Biochemist: A methionine on a strand of our target, a universal stress protein from Methanogenium, sits right against a 63-residue minibinder. Here are the two chains.

Target, possibly one domain of the protein: MFSIILVATDGSSESMGAVRAAAEEALRHNASLHTICVTNPGAVQSMFVSPQTDAINVNYELVTEFLAEEAKKALEEAEKEAESLGLSVTPHPVWGDPREEILRCAEEIGADCIFVGSTGKTGIEELLLGSVSSSVVTHARVNTMVIRVEEKE

Starting binder: MKQKVAYVFPLEKDRYLVPARKGNILIYPVIISKGNEEEIKKEAKELLKDIGIEADEVRFIKR

Predicted starting complex, target first:
Amino acid sequence: MFSIILVATDGSSESMGAVRAAAEEALRHNASLHTICVTNPGAVQSMFVSPQTDAINVNYELVTEFLAEEAKKALEEAEKEAESLGLSVTPHPVWGDPREEILRCAEEIGADCIFVGSTGKTGIEELLLGSVSSSVVTHARVNTMVIRVEEKE
Amino acid sequence: MKQKVAYVFPLEKDRYLVPARKGNILIYPVIISKGNEEEIKKEAKELLKDIGIEADEVRFIKR
Repeated sequence: MFSIILVATDGSSESMGAVRAAAEEALRHNASLHTICVTNPGAVQSMFVSPQTDAINVNYELVTEFLAEEAKKALEEAEKEAESLGLSVTPHPVWGDPREEILRCAEEIGADCIFVGSTGKTGIEELLLGSVSSSVVTHARVNTMVIRVEEKE
Repeated sequence: MKQKVAYVFPLEKDRYLVPARKGNILIYPVIISKGNEEEIKKEAKELLKDIGIEADEVRFIKR
């Protein structure tokens, strides 16, 4: 039985599947639902194709503002998804390394389960994990739920 | 939902994967347990029931 559920979202369709699953389980258990979106400034890099633009160096403030807005959008989409099911959420926008910040948030709020999306999208029958979901599964001190949404025909 | 057989796959240290399905959503619970095989199968069955999945049988897959 779950009392406090944390779900990680980055705004992707995979993470929104995890949000929906977490919200459904929160409803089933009358649990509190928390969402977290971690913005990693160190991961912003640096695919330069223009000599006028170094990744962060030229417009650090604009990049920071863009990333904050993307995190806000991701959390708002998660909130709308949960509200469509009649559930309110507590959002956690955080800067840092998602592999560390998701676990720290879970401990701070007393979450008893963590939901994350899978990065595997195809073809093999085994679960594929990205570095974030793999780290969460490996290091969490509570049960985790890895969610994958299959494409519809 | 009913699932005839659920499988438990050992992962690293004390972690066990219990793949399940609810429609087009695949759910991969990961249980942390220091129990023996029979205790882990019971924990897996209870977890699946908690998420609305009834399994007739739980099998532990050994590496």

How do they meet?

Structural biologist: All the structures and binding verdicts here come from computation, not from experiment. The binder's fourth strand pairs with the target strand carrying that methionine, Met145, through backbone hydrogen bonds to Thr144, Val146 and Arg148. The binder's helix lies by the target's Phe2, Glu25 and His29. Each trial mutates the parent, meaning the best design so far.

Biochemist: What happens with lysine 22 to alanine plus leucine 47 to isoleucine?

Structural biologist: Predicted affinity is about the same, so the parent stays. In the binder's third strand, Ala22 gives up a salt bridge to the target's Glu25 but also escapes the like charge of Arg28, effects that may cancel. In the helix, Ile47 touches the target's Phe2 and Met145 just as leucine does.

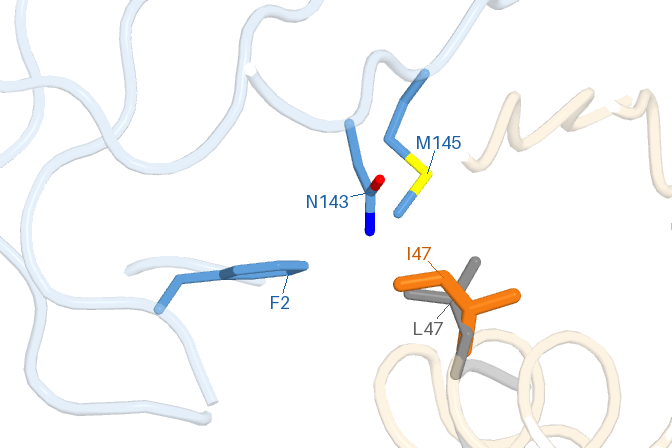
Leucine 47 to isoleucine near Phe2, Asn143 and Met145, with the old side chain gray, the new one orange and target residues blue. Each close-up shows one of several predicted models, with close polar atoms joined by dashes; the discussion ignores those that don't recur across predictions.

Biochemist: And isoleucine 32 to proline, in the fourth strand?

Structural biologist: The modelled interface improves, and this becomes the parent. Proline keeps isoleucine's contacts with the target's Arg141 and Val142, and rests against Asn143 in place of a backbone hydrogen bond. Its rigid ring may suit this target loop well enough to offset the lost bond.

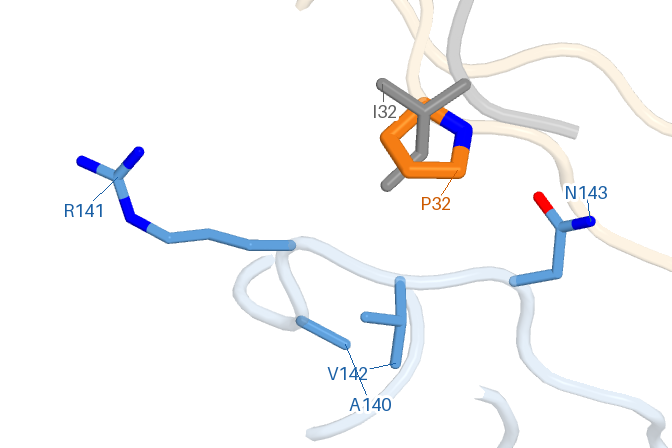
Isoleucine 32 to proline beside the target's Arg141, Val142 and Asn143.

Biochemist: Further back on that strand, what about proline 29 to isoleucine?

Structural biologist: Predicted affinity is higher, and the mutation is kept. Both side chains touch the target's Met145, but branched isoleucine probably suits the middle of a strand better than proline, which lacks a backbone NH. Contacts shift elsewhere too: the binder's Phe9 reaches the target's Ile124, while its Leu47 leaves Met145.

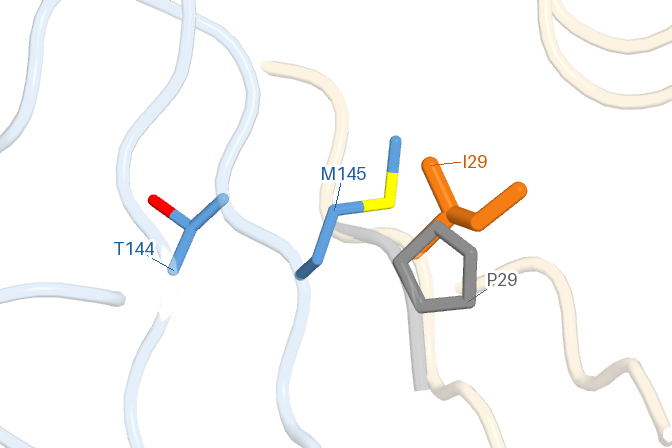
Proline 29 to isoleucine with the target's Thr144 and Met145.

Biochemist: How does asparagine 24 to phenylalanine fare?

Structural biologist: The modelled interface is essentially unchanged, and Asn24 stays. This loop position bonds to the target's Glu150 through the backbone, which either residue can do. The ring adds contact with the target's Lys152, to no evident benefit.

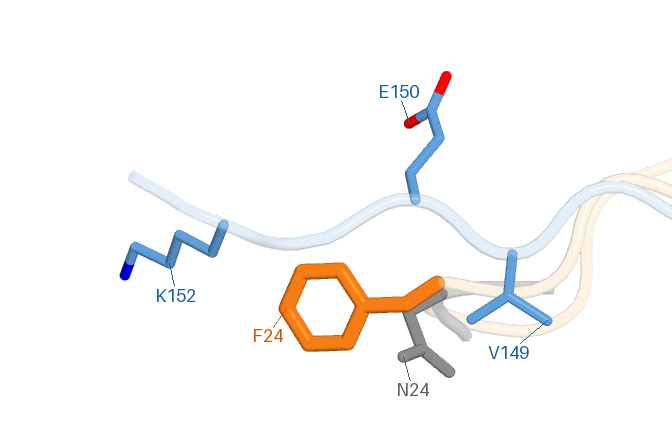
Asparagine 24 to phenylalanine near the target's Val149, Glu150 and Lys152.

Biochemist: What does tyrosine 28 to leucine do?

Structural biologist: The modelled interface deteriorates, so the parent keeps Tyr28. From the fourth strand, tyrosine reaches a target loop, lying against Thr122 and Leu127 and hydrogen bonding to the Gly123 backbone. Leucine retains the strand pairing with Val146 and touches that residue, but loses the loop contacts. It seems to lack the reach and the hydroxyl that this spot favors.

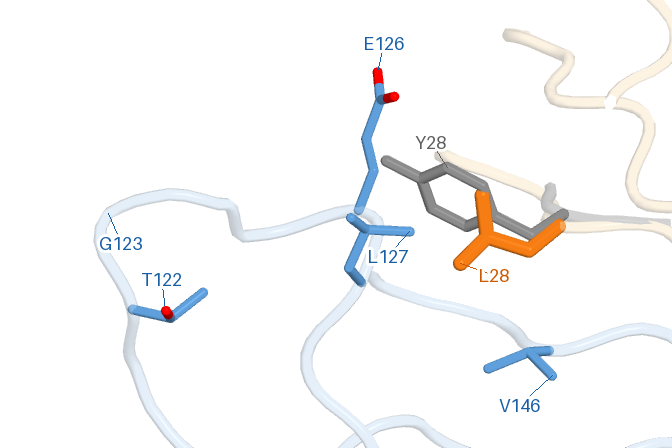
Tyrosine 28 to leucine among the target's Thr122, Gly123, Leu127 and Val146.

Biochemist: Suppose we combine alanine 20 to valine with leucine 26 to isoleucine?

Structural biologist: Together they give higher predicted affinity, and both carry forward. Position 20, in the third strand, has no lasting target contact either way. Ile26 keeps the backbone pairing with the target's Arg148 and contact with Glu150, though it no longer leans on Thr122 or Arg148. The binder's Ile25 now meets the target's Ile147 and Val149. Both new residues favor strands, which may help, but neither can be credited alone.

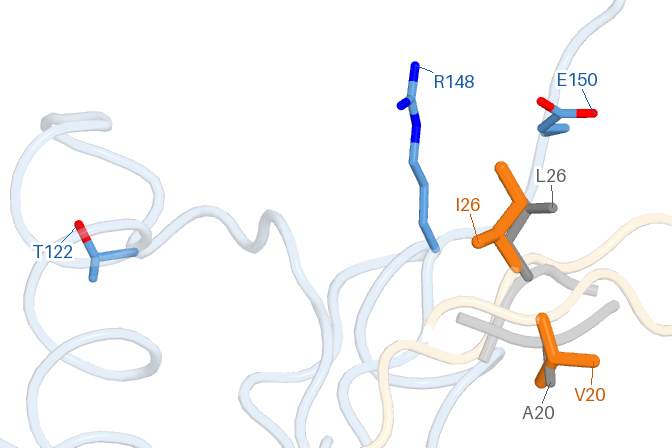
Leucine 26 to isoleucine and alanine 20 to valine, with the target's Thr122, Arg148 and Glu150.

Biochemist: Over in the helix, what comes of isoleucine 51 to valine?

Structural biologist: There is no real change in predicted affinity, and the parent stands. Valine still touches the target's Glu25 and trades Phe2 for Met145, so a slightly smaller branched hydrophobe appears to serve equally well.

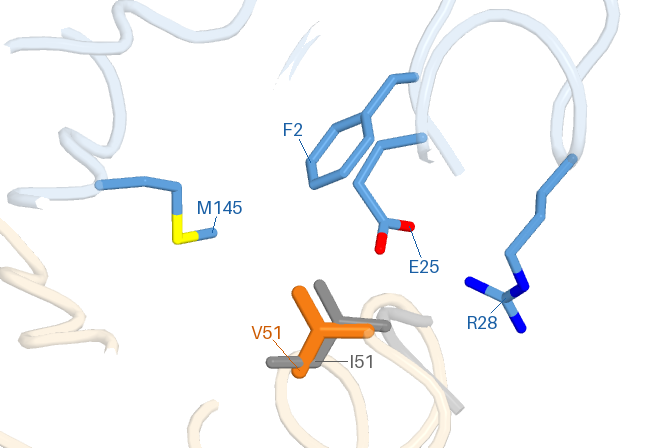
Isoleucine 51 to valine near the target's Phe2, Glu25 and Met145.

Biochemist: And isoleucine 26 to methionine?

Structural biologist: The modelled interface holds steady, so Ile26 remains. Methionine drops the side-chain contact with the target's Glu150 but keeps the backbone bond to Arg148, which may be this position's main job.

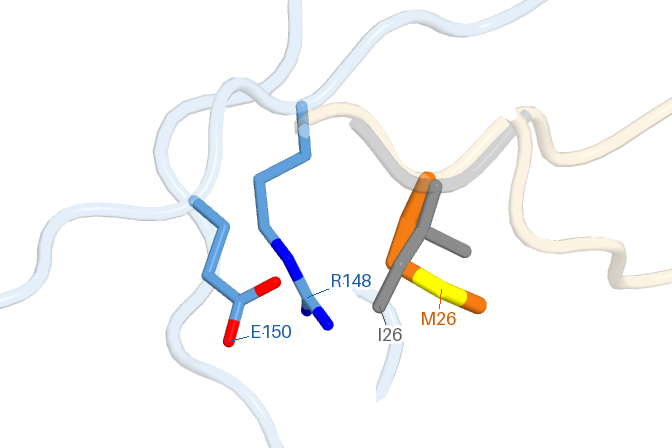
Isoleucine 26 to methionine beside the target's Arg148 and Glu150.

Biochemist: What about glutamate 12 to methionine, in the second strand?

Structural biologist: The modelled interface improves, giving a new parent. Glutamate only grazes the target's Thr138, whereas methionine settles against it, plausibly because an uncharged, flexible chain suits threonine's methyl group. The binder's Leu17 also gains contact with the target's Leu127, and its Ile26 and Tyr28 engage Ile124.

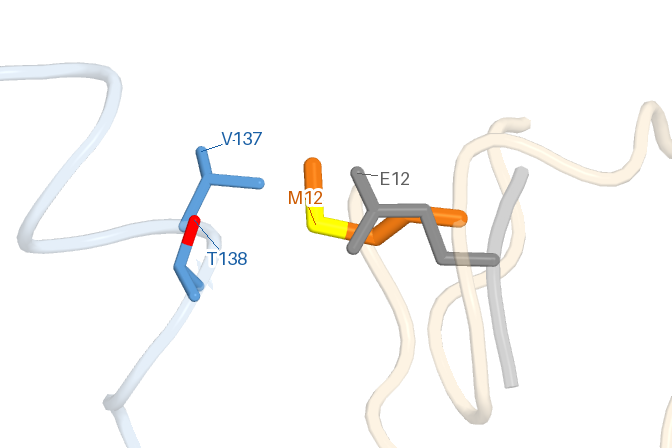
Glutamate 12 to methionine by the target's Val137 and Thr138.

Biochemist: With Met12 in place, how does isoleucine 51 to valine do?

Structural biologist: Again predicted affinity is about level, and Ile51 is retained. This time valine keeps both the target's Phe2 and Glu25 while adding Met145, yet the extra contact brings no clear gain.

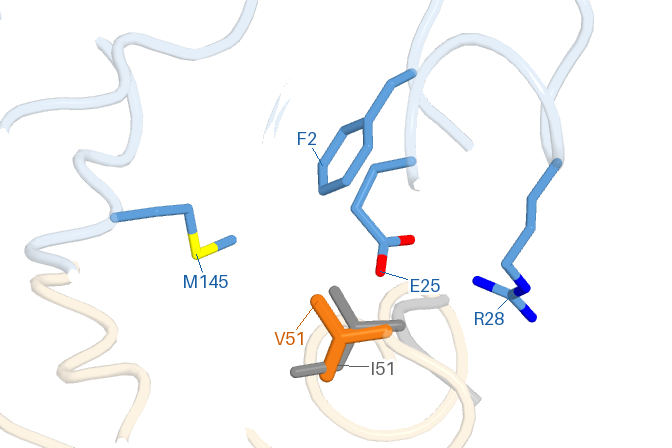
Isoleucine 51 to valine with the target's Phe2, Glu25, Arg28 and Met145.

Biochemist: What if we pair leucine 47 to phenylalanine with isoleucine 51 to phenylalanine?

Structural biologist: Predicted affinity is much lower, and neither is kept. Both rings preserve the old contacts, the target's Phe2 and Asn143 for position 47 and Phe2 and Glu25 for 51, and both add Met145. However, the binder's Asp50 loses its packing with the target's His29, and its Ile25 leaves Ile147. The added bulk may push the binder out of position, though this trial cannot assign blame to either ring.

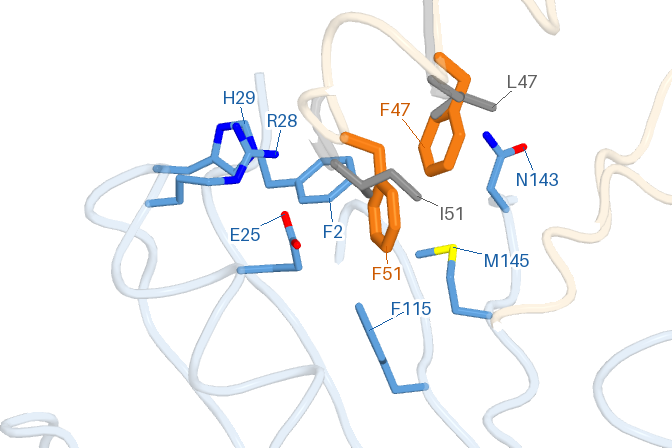
Leucine 47 and isoleucine 51 each to phenylalanine, near the target's Phe2, Glu25, Asn143 and Met145.

Biochemist: Back on the fourth strand, what of isoleucine 27 to phenylalanine?

Structural biologist: It makes little difference to the modelled interface, so the parent is unchanged. The ring covers the target's Met145 and Ile147 as isoleucine does, while the binder's Ile25 loses Val149. This nonpolar patch apparently accepts either shape.

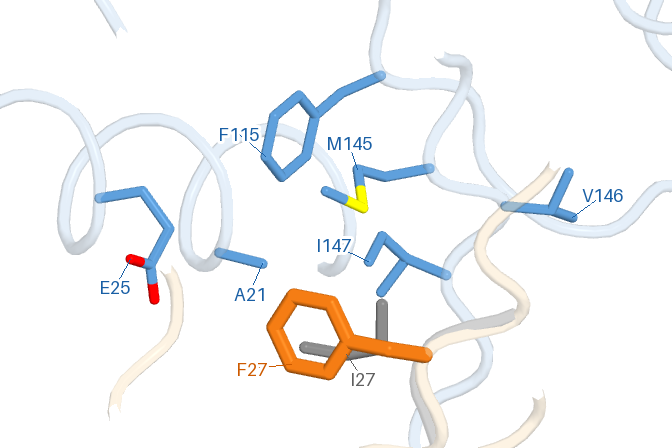
Isoleucine 27 to phenylalanine over the target's Met145 and Ile147.

Biochemist: How about phenylalanine 9 to tyrosine along with glutamate 46 to arginine?

Structural biologist: Predicted affinity is higher, and the pair joins the parent. Neither old residue has a stable target contact here. Tyr9, in the second strand, only brushes the target's Glu125, and Arg46, in the helix, skims Met1 and Asn143. A hydrogen bond does appear between the binder's Glu43 and the target's Asn143, but such light contacts leave the gain largely unexplained.

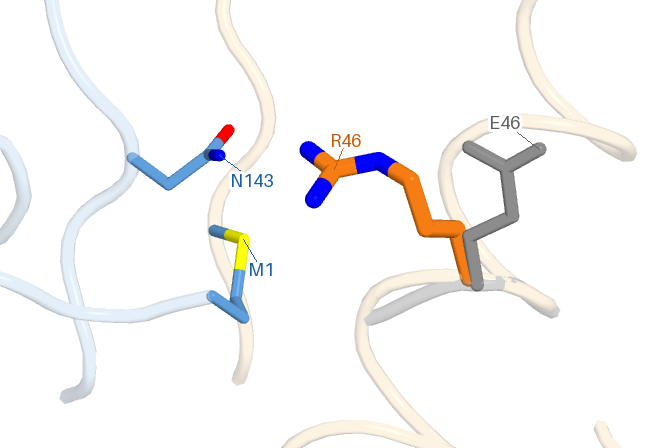
Glutamate 46 to arginine near the target's Met1 and Asn143.

Biochemist: What is the result of isoleucine 51 to arginine?

Structural biologist: The modelled interface deteriorates sharply, so Ile51 stays. Arginine forms a salt bridge with the target's Glu25 and touches Met145, but loses Phe2 and brings a positive charge close to the target's Arg28. Meanwhile the binder's Lys22 loses its own bridge to Glu25, and its Ile25 comes off Ile147 and Val149. Since valine is tolerated, this site probably prefers something compact and nonpolar.

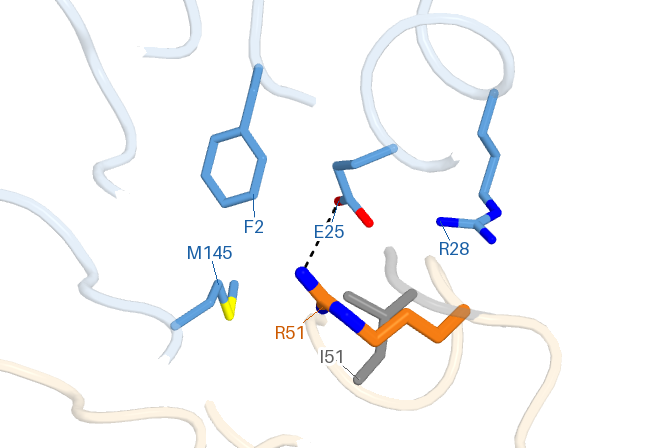
Isoleucine 51 to arginine among the target's Phe2, Glu25, Arg28 and Met145.

Biochemist: And arginine 15 to lysine, in the third strand?

Structural biologist: Predicted affinity hardly moves, and the parent keeps Arg15. Both residues hydrogen bond to the backbone of the target's Val137, Thr138 and Ala140. Carbonyls are exposed where that helix ends, and either positive group seems able to cap them.

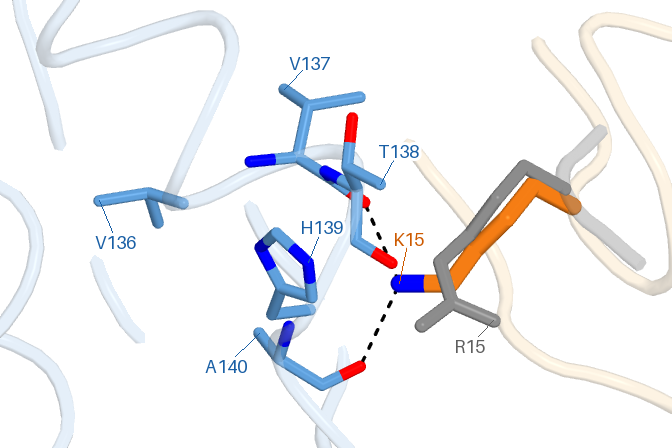
Arginine 15 to lysine facing the target's Val137, Thr138 and Ala140.

Biochemist: What follows from isoleucine 26 to threonine with lysine 49 to leucine?

Structural biologist: The modelled interface comes out much the same, and neither is adopted. Thr26 keeps the backbone bond to the target's Arg148, exchanging packing against Ile124, Arg148 and Glu150 for a hydrogen bond to Glu150. The binder's Arg21 loses its salt bridge to that glutamate, so gains and losses may balance. In the helix, Leu49 gives up only a glancing contact with the target's Arg28.

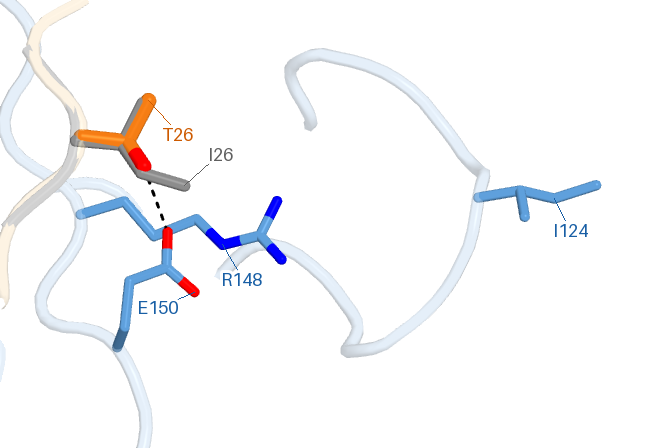
Isoleucine 26 to threonine near the target's Ile124, Arg148 and Glu150.

Biochemist: And isoleucine 27 to glutamate with leucine 47 to glutamine?

Structural biologist: Predicted affinity is far lower, and the parent stays. Glu27 still lies on the target's Met145 and Ile147, but puts a charge on that nonpolar patch, close to the like-charged Glu25. Gln47 keeps only a faint contact with the target's Asn143, where leucine packs. Either mutation could be costly, and their effects are not separated.

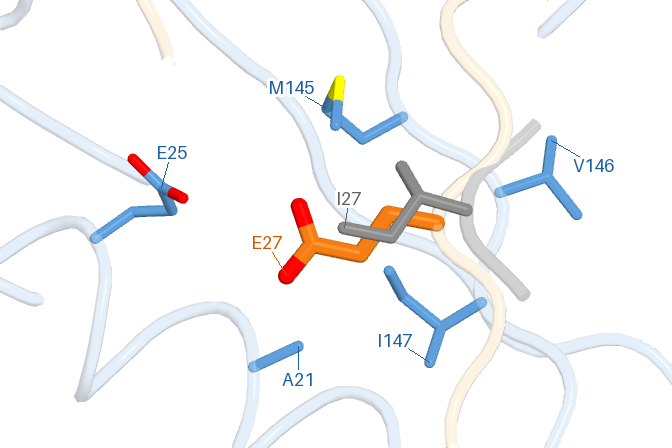
Isoleucine 27 to glutamate near the target's Glu25, Met145 and Ile147.

Biochemist: Which design is best overall?

Structural biologist: The one carrying Tyr9, Met12, Val20, Ile26, Ile29, Pro32 and Arg46. Its predicted affinity is far higher than that of the starting binder, and its interface is modelled with confidence.

Its sequence is: MKQKVAYVYPLMKDRYLVPVRKGNIIIYIVIPSKGNEEEIKKEAKRLLKDIGIEADEVRFIKR

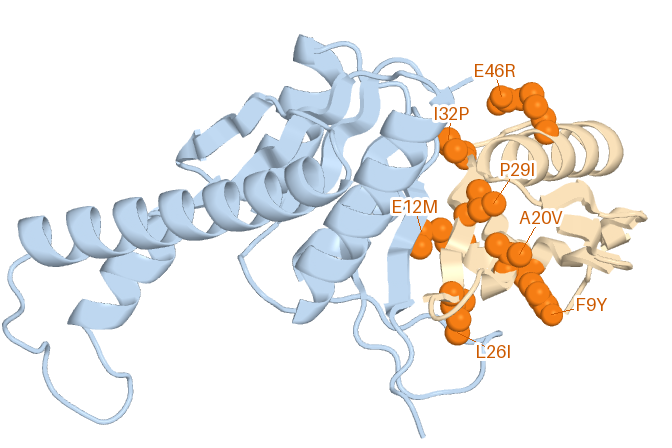
The final complex, with the target pale blue, the binder pale orange and side chains that differ from the start as orange spheres.

Biochemist: So what does this target want from a binder?

Structural biologist: The predictions favor a strand that pairs through binder positions 24, 26, 28 and 30 with the target's Glu150, Arg148, Val146 and Thr144. Side chains at 24 and 26 have some freedom. Positions 25, 27 and 29 supply hydrophobes for the target's Met145, Ile147 and Val149, with isoleucine preferred to proline at 29, while proline suits 32. Tyrosine at 28 reaches the target loop around Ile124 and Leu127.

Around that core, the models favor methionine at binder position 12 against the target's Thr138, arginine or lysine at 15 for the helix end, and modest aliphatic residues at 47 and 51, near the target's Asn143 and Phe2. They argue against leucine at 28, paired phenylalanines at 47 and 51, glutamate at 27 combined with glutamine at 47, and arginine at 51, even though it forms a salt bridge.